Q: What is the target?

A: It is an OmpA family protein from Pseudoalteromonas, possibly just one domain of it. The site spans helices, neighbouring strands and loops, and mixes hydrophobic side chains with polar and charged ones.

Q: Here is the target sequence: MLKAQHMATVSQQAVTQLSFAVQFRTGTAQVESVYVDQLNSIIDLLNSDSRLSVQLYGYADQRGHSDDNSALSLSRSKNIAQYMLQNGIAMERIAIAGLGEEQAMFQSDDPEGLFFDRRVIIKVNDHLQKKSL

And here is the starting design, a 79-residue minibinder: EELTKEEVLKVLSEIRNNQPKTPKELEKDIKILIEMRKKLIEQLKTADPDSIREILILIQVIIQEIAILIMRFVIKQRQ

Modelled complex:
Amino acid sequence: MLKAQHMATVSQQAVTQLSFAVQFRTGTAQVESVYVDQLNSIIDLLNSDSRLSVQLYGYADQRGHSDDNSALSLSRSKNIAQYMLQNGIAMERIAIAGLGEEQAMFQSDDPEGLFFDRRVIIKVNDHLQKKSL
Amino acid sequence: EELTKEEVLKVLSEIRNNQPKTPKELEKDIKILIEMRKKLIEQLKTADPDSIREILILIQVIIQEIAILIMRFVIKQRQ
């Protein structure tokens, strides 16, 4: 029963996703230069098929106030969105969110772990497969 | 013969500009990225602590680029 409901839900979406991560330094929403060519690769991918869309989910690590983390995480996703807009991706193909520290996994005594929490997840959605069977 | 950040980024840019039309052409590009990843993993074994994060980021970017190239190729084939 649960397996059949899950499969029906996935089939109704008719969506394929790939996810990519961009990491950030503490307290900043500046995109590091090491990621610029990759953002350009994602932009080229989006330009290859207008049916592709992108969702940008910003995150922060667990340190600091929740309100500051919400604003910082949104700024991270917004900065990537603005880069995509400047490079020709239509606004209706881009969705952004800032999720703050809600999914932070690492403690303040683990600086390498905190690095993984400071990110934007870029999800490219492929709305091609609407036909079943 | 350690790979620098600049050398990795140059190769990524060149591969991004390729537009492989056959599976064999795609495989050639992916093999280049896999070889860079192998070299960076080897560098990680002897890297000083200040370099580890940058090497990990470069490995991440290479892995993600492989996925992007494959998706782009598949999308172009279905059009």

How are changes to it judged?

A: Every structure and outcome here is computed, not measured. Each mutant is compared with the template, the best design so far.

Q: With I to A at position 57 and V to L at position 61, what do you anticipate for binding?

A: A large predicted decline, with no reliable pose. In the binder's third helix, I57 rests against the target's V34, Y35 and F115, and V61 against its Y35 and Q38. Alanine may leave a hydrophobic gap, but the two changes are not separated here.

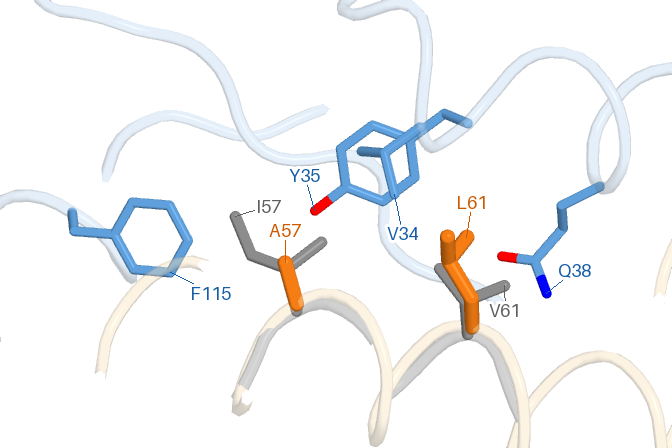
I to A at position 57 and V to L at position 61 on the template's pose, with old side chains gray, new ones orange, and target V34, Y35, Q38 and F115 blue. In every panel, a dashed line is a polar contact in that particular model; the discussion ignores those that don't recur across predictions.

Q: Does M to K at position 71 retain, exceed or fall short of the template's binding?

A: It is predicted to fall far short, and cannot be placed with confidence. The binder's M71 lies against the target's L18 and L45, a greasy patch that probably suits flexible, uncharged methionine better than lysine.

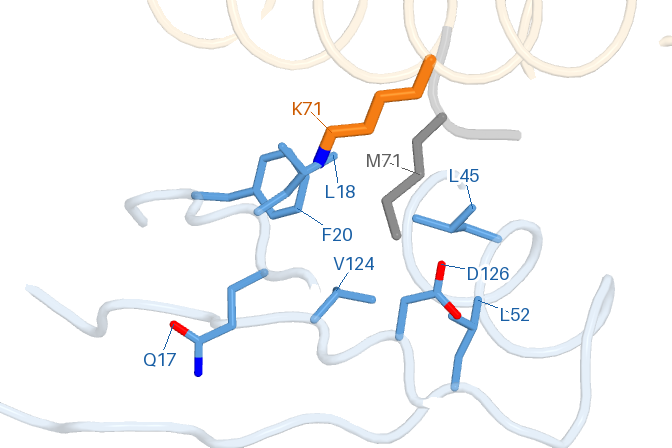
M to K at position 71 on the template's pose, near target L18, L45 and V124.

Q: Should R to Y at position 78 bind worse than the template?

A: Yes, far worse by prediction, with no dependable pose. Near the end of the third helix, the binder's R78 forms salt bridges with the target's D49 and D126. Tyrosine has no charge to offer them, which likely explains the loss.

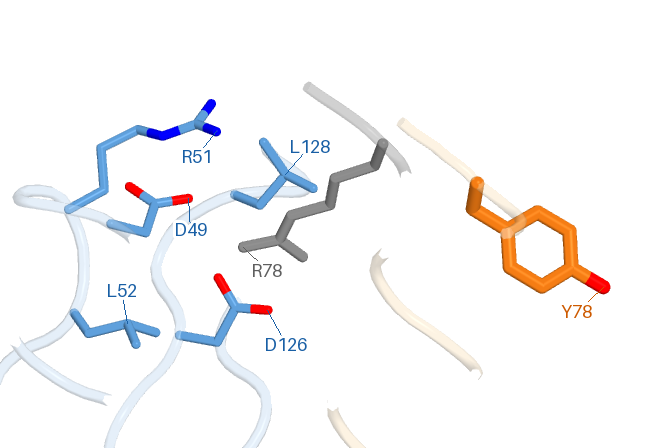
R to Y at position 78 on the template's pose, near target D49, R51 and D126.

Q: What is expected from I to K at position 57 with M to Y at position 71?

A: Binding is likely much impaired, and the pose is uncertain. Lysine brings charge toward the target's V34, Y35 and F115, while tyrosine brings a rigid ring toward its L18 and L45. Either could be responsible.

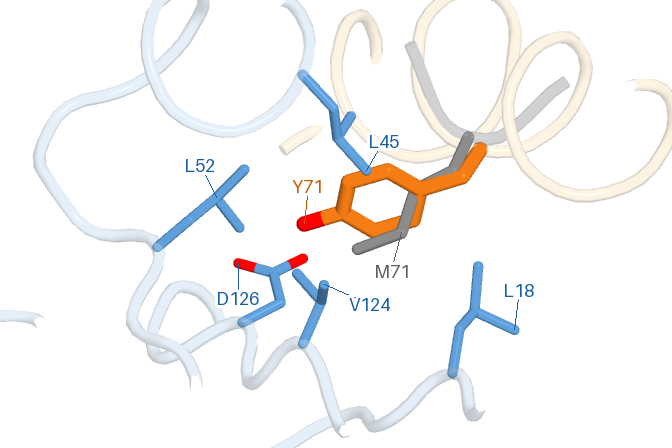
M to Y at position 71 on the template's pose, near target L18, L45 and L52.

Q: If you tried V to I at position 74, what would you anticipate?

A: A predicted improvement, so this mutant becomes the template. Neither side chain keeps steady contact with the target, so any effect seems indirect. The binder's R16 moves from the target's N40, S41 and D44 to its D37. The binder's E65 gains a hydrogen bond to target Q38, and its R72 settles against target L45.

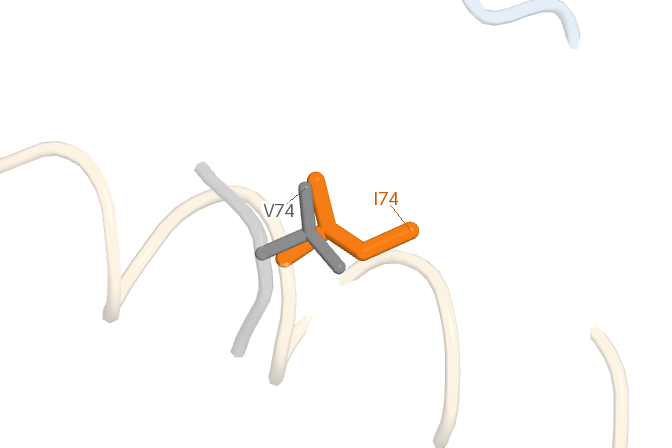
V to I at position 74, with no target residue close enough to draw.

Q: Does I to F at position 75 with R to Y at position 78 match, beat or trail the template?

A: It trails far behind in predicted binding, without a trustworthy pose. Phenylalanine may crowd the target's D49 and L52, where the binder's I75 sits. But tyrosine again removes the salt bridges, and that change was damaging alone.

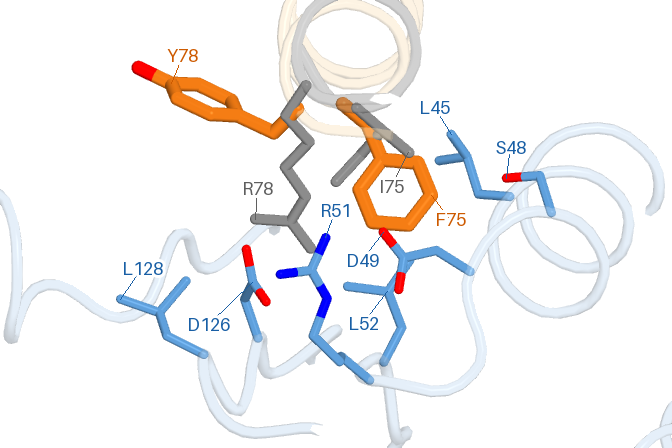
I to F at position 75 and R to Y at position 78 on the template's pose, near target D49, L52 and D126.

Q: Would L to I at position 56 with Q to F at position 64 weaken binding?

A: Yes, greatly, according to the prediction, which finds no convincing pose. The binder's L56 touches the target's F116. Its Q64 lies on target F20 and hydrogen-bonds to Q38 and the A21 backbone. Phenylalanine cannot make those bonds, though the pair does not isolate its effect.

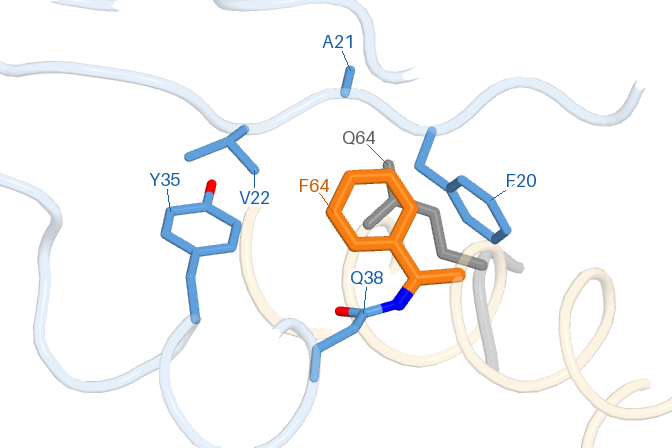
Q to F at position 64, near target F20, A21 and Q38.

Q: Give the expected outcome of E to Q at position 65.

A: Likely much impaired. The binder's E65 hydrogen-bonds to the target's Q38, whereas glutamine bonds to its S41. The binder's V61 and I68 also lose contacts with Q38, so glutamate may help organize the interface around that residue.

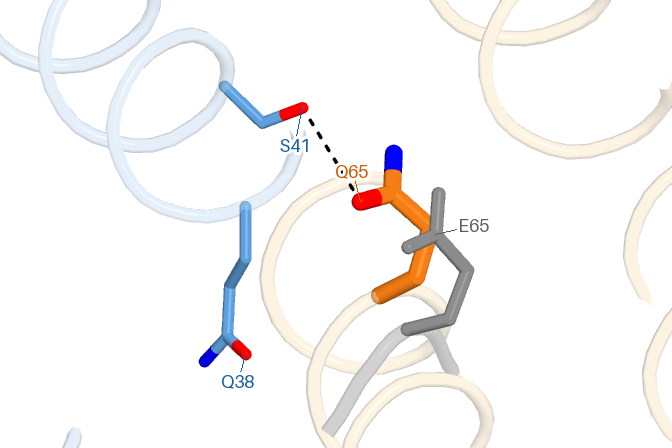
E to Q at position 65, near target Q38 and S41.

Q: What would you anticipate from R to N at position 16?

A: A large predicted decline. From the binder's first helix, R16 reaches the target's D37. The shorter, neutral asparagine hydrogen-bonds to target S41 instead, and the bond from binder E65 to target Q38 disappears. Arginine's reach and charge may both matter.

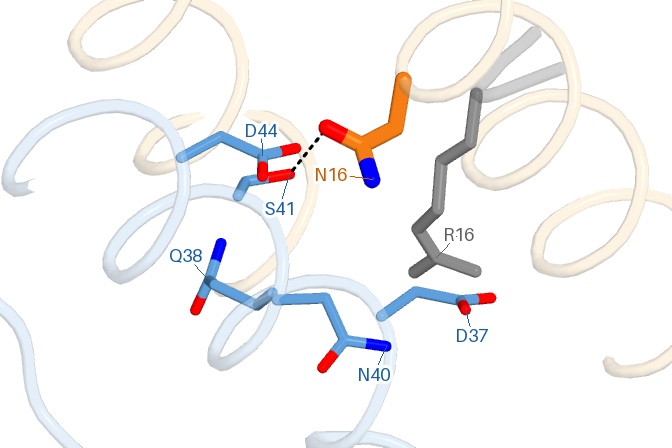
R to N at position 16, near target D37 and S41.

Q: Does L to I at position 56, alone, retain, exceed or fall short of the template's binding?

A: It falls far short in the prediction. Both side chains touch the target's F116, and the binder's R16 regains contacts with target N40, S41 and D44. Isoleucine branches closer to the backbone and may fit differently, but the contacts do not explain so large a drop.

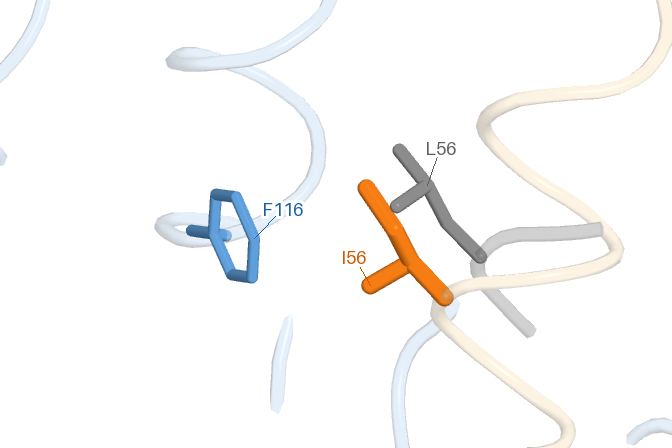
L to I at position 56, beside target F116.

Q: Should R to K at position 53 bind worse than the template?

A: Yes, it is expected to bind far worse. Both residues lie on the target's F115, near its like-charged R118. Elsewhere, the binder's R16, M71 and R72 lose their contacts with target D37, V124 and L45, respectively. Positive charge alone seems insufficient, and arginine's flat tip may suit the aromatic ring better.

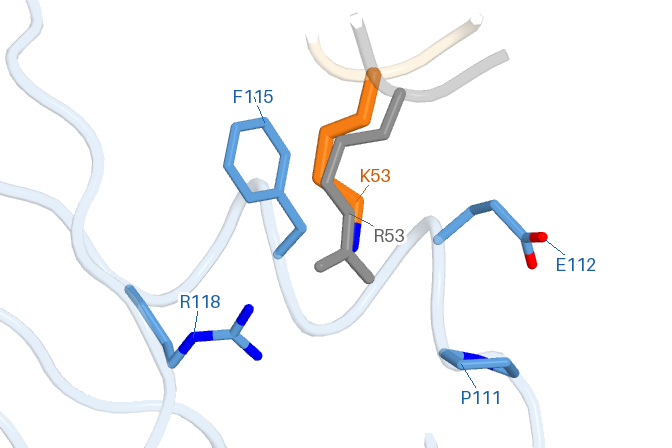
R to K at position 53, near target F115 and R118.

Q: What is the expected outcome of E to L at position 65?

A: Binding is likely much impaired, and no pose is credible. Leucine cannot hydrogen-bond to the target's Q38. Since polar glutamine also fares badly, the preference seems to be for glutamate itself.

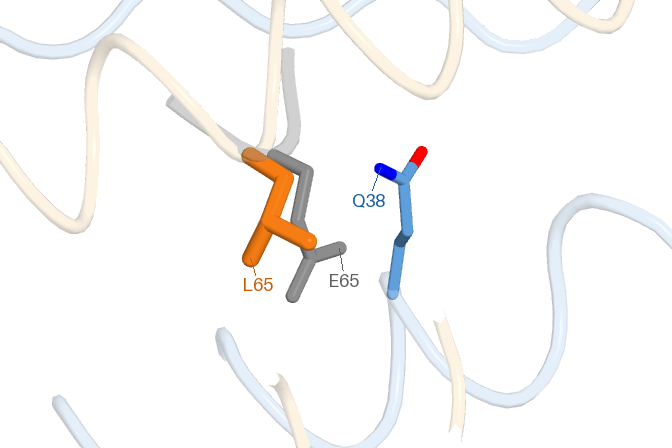
E to L at position 65 on the template's pose, beside target Q38.

Q: If you tried R to Y at position 16, what would you anticipate?

A: A steep predicted decline. Tyrosine gives up the target's D37 to lie against its S41 and D44, hydrogen-bonding to the latter. As with asparagine, the binder's E65 loses its bond to target Q38, and the new contacts apparently do not compensate.

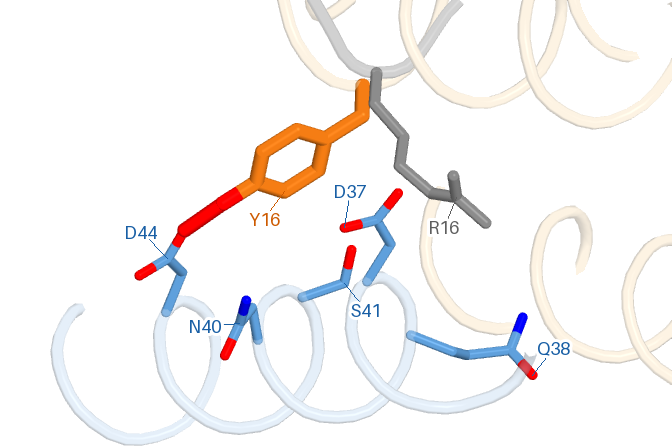
R to Y at position 16, near target D37, S41 and D44.

Q: Does L to Y at position 56 match, beat or trail the template?

A: It is predicted to trail badly. Tyrosine touches the target's F115 as well as F116, but the binder's E65 and I68 lose their hold on target Q38. Together with the isoleucine result, this suggests that leucine's shape matters more than added contact.

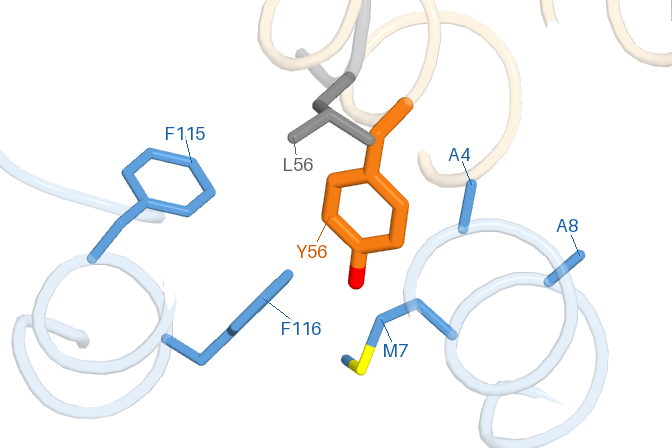
L to Y at position 56, near target F115 and F116.

Q: Would I to A at position 57 with I to V at position 75 weaken binding?

A: Yes, sharply, by prediction, and the pose is unresolved. Both changes trim hydrophobic side chains, one facing the target's V34, Y35 and F115, the other its D49 and L52. Lost packing is plausible, but the blame cannot be divided.

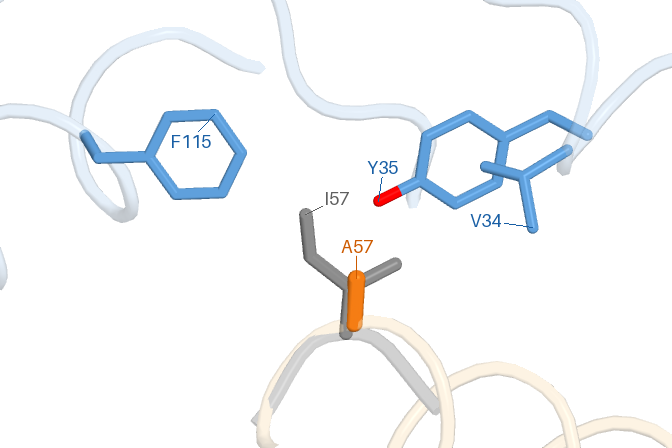
I to A at position 57 on the template's pose, near target V34, Y35 and F115.

Q: Give the expected outcome of V to L at position 61 with A to K at position 67.

A: Likely improved, and both changes enter the template. Leucine keeps valine's contact with the target's Y35 and its backbone hydrogen bond to Q38, and adds packing against Q38. The binder's A67 only grazes target L18, whereas lysine lies along F20 and hydrogen-bonds to the S19 backbone. Either or both may help. Leucine's presence here also points toward alanine at position 57 as the first mutant's problem.

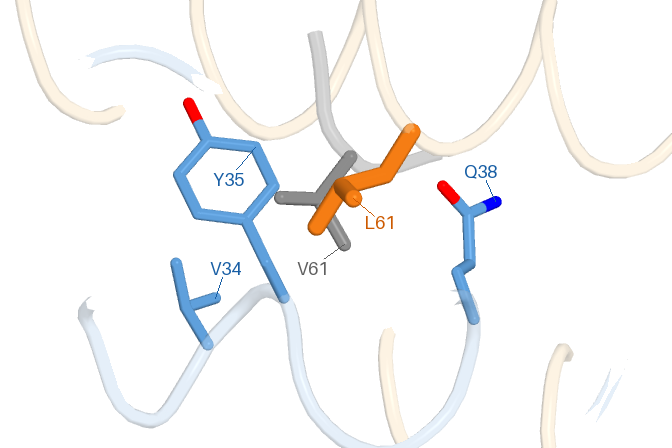
V to L at position 61, near target V34, Y35 and Q38.

Q: What would you anticipate from K to V at position 5?

A: Essentially no change in predicted binding, so the template stays. In the first helix, the binder's K5 just brushes the target's V34. Valine makes no lasting contact, while the binder's L9 now meets V34. Position 5 appears peripheral.

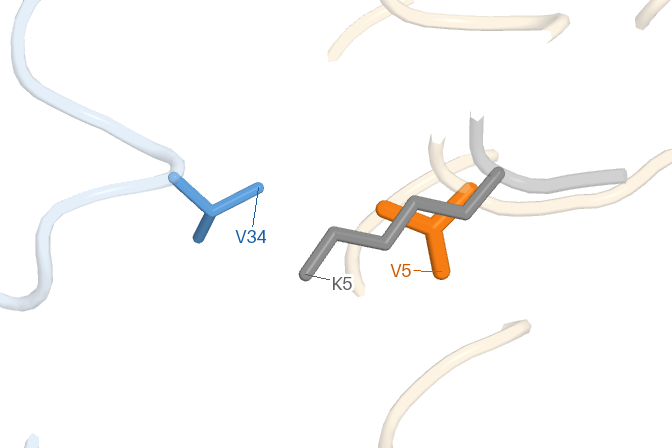
K to V at position 5, near target V34.

Q: Does I to E at position 74 with I to V at position 75 retain, exceed or fall short of the template's binding?

A: It is predicted to fall far short. Position 74 still has no steady target contact. Valine keeps the target's D49 but trades L52 for L45, and the binder's R72 and R78 come away from target L45 and R51. The new charge or the smaller side chain could unsettle this end of the helix.

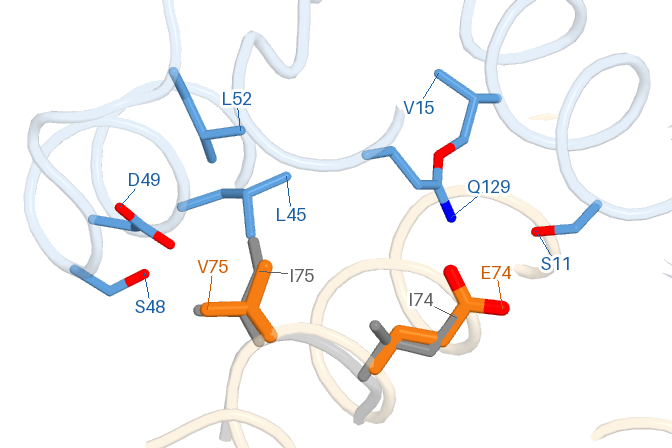
I to E at position 74 and I to V at position 75, near target L45, D49 and L52.

Q: Should K to M at position 31 with Q to R at position 64 bind worse than the template?

A: Yes, far worse in the prediction, with no reliable pose. The binder's K31, in the second helix, has no regular target contact. Arginine may be too long to reproduce glutamine's bonds to the target's A21 backbone and Q38, though an indirect effect of methionine remains possible.

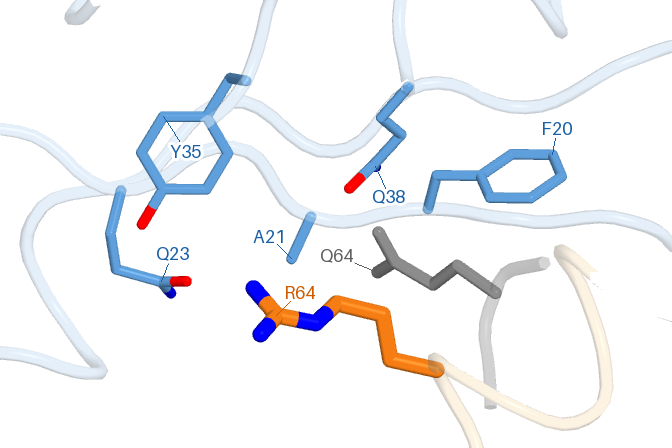
Q to R at position 64, near target F20, A21 and Q38.

Q: Which design is best overall?

A: The one carrying V to L at position 61, A to K at position 67 and V to I at position 74. It is predicted to bind far better than the start, with a confidently modelled interface.

Its sequence is: EELTKEEVLKVLSEIRNNQPKTPKELEKDIKILIEMRKKLIEQLKTADPDSIREILILIQLIIQEIKILIMRFIIKQRQ

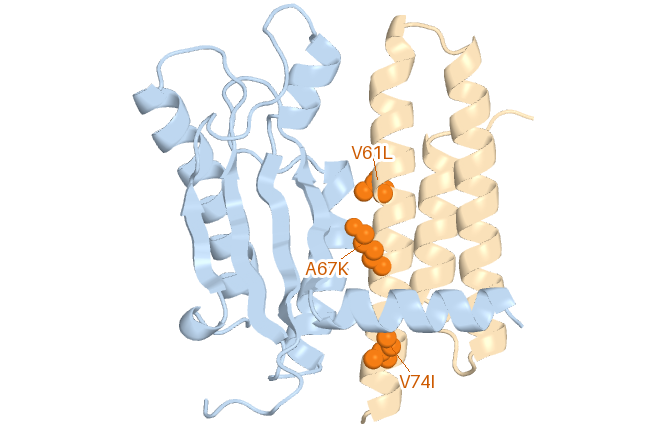
The final complex, with the target pale blue, the binder pale orange and the changed side chains as orange spheres.

Q: What does this target want from a binder?

A: The predictions favor one long helix laying hydrophobic side chains across the site. Binder L56, I57 and L61 cover the target's V34, Y35, F115 and F116, while I68, M71 and I75 cover its L18, F20, I42, L45 and L52. Isoleucine at position 74 seems to help indirectly.

They also favor precise polar partners. Binder Q64 and K67 bond to the backbone of a target strand, E65 bonds to target Q38, and R53 lies on target F115. Binder R16 pairs with target D37, and R78 with target D49 and D126. The evidence for positions 57, 61, 64, 67 and 75 comes only from paired changes, and I68 is untested.

The predictions argue against charge at position 71, neutral replacements at positions 16, 65 and 78, and assuming that a similar side chain will do at positions 53 or 56.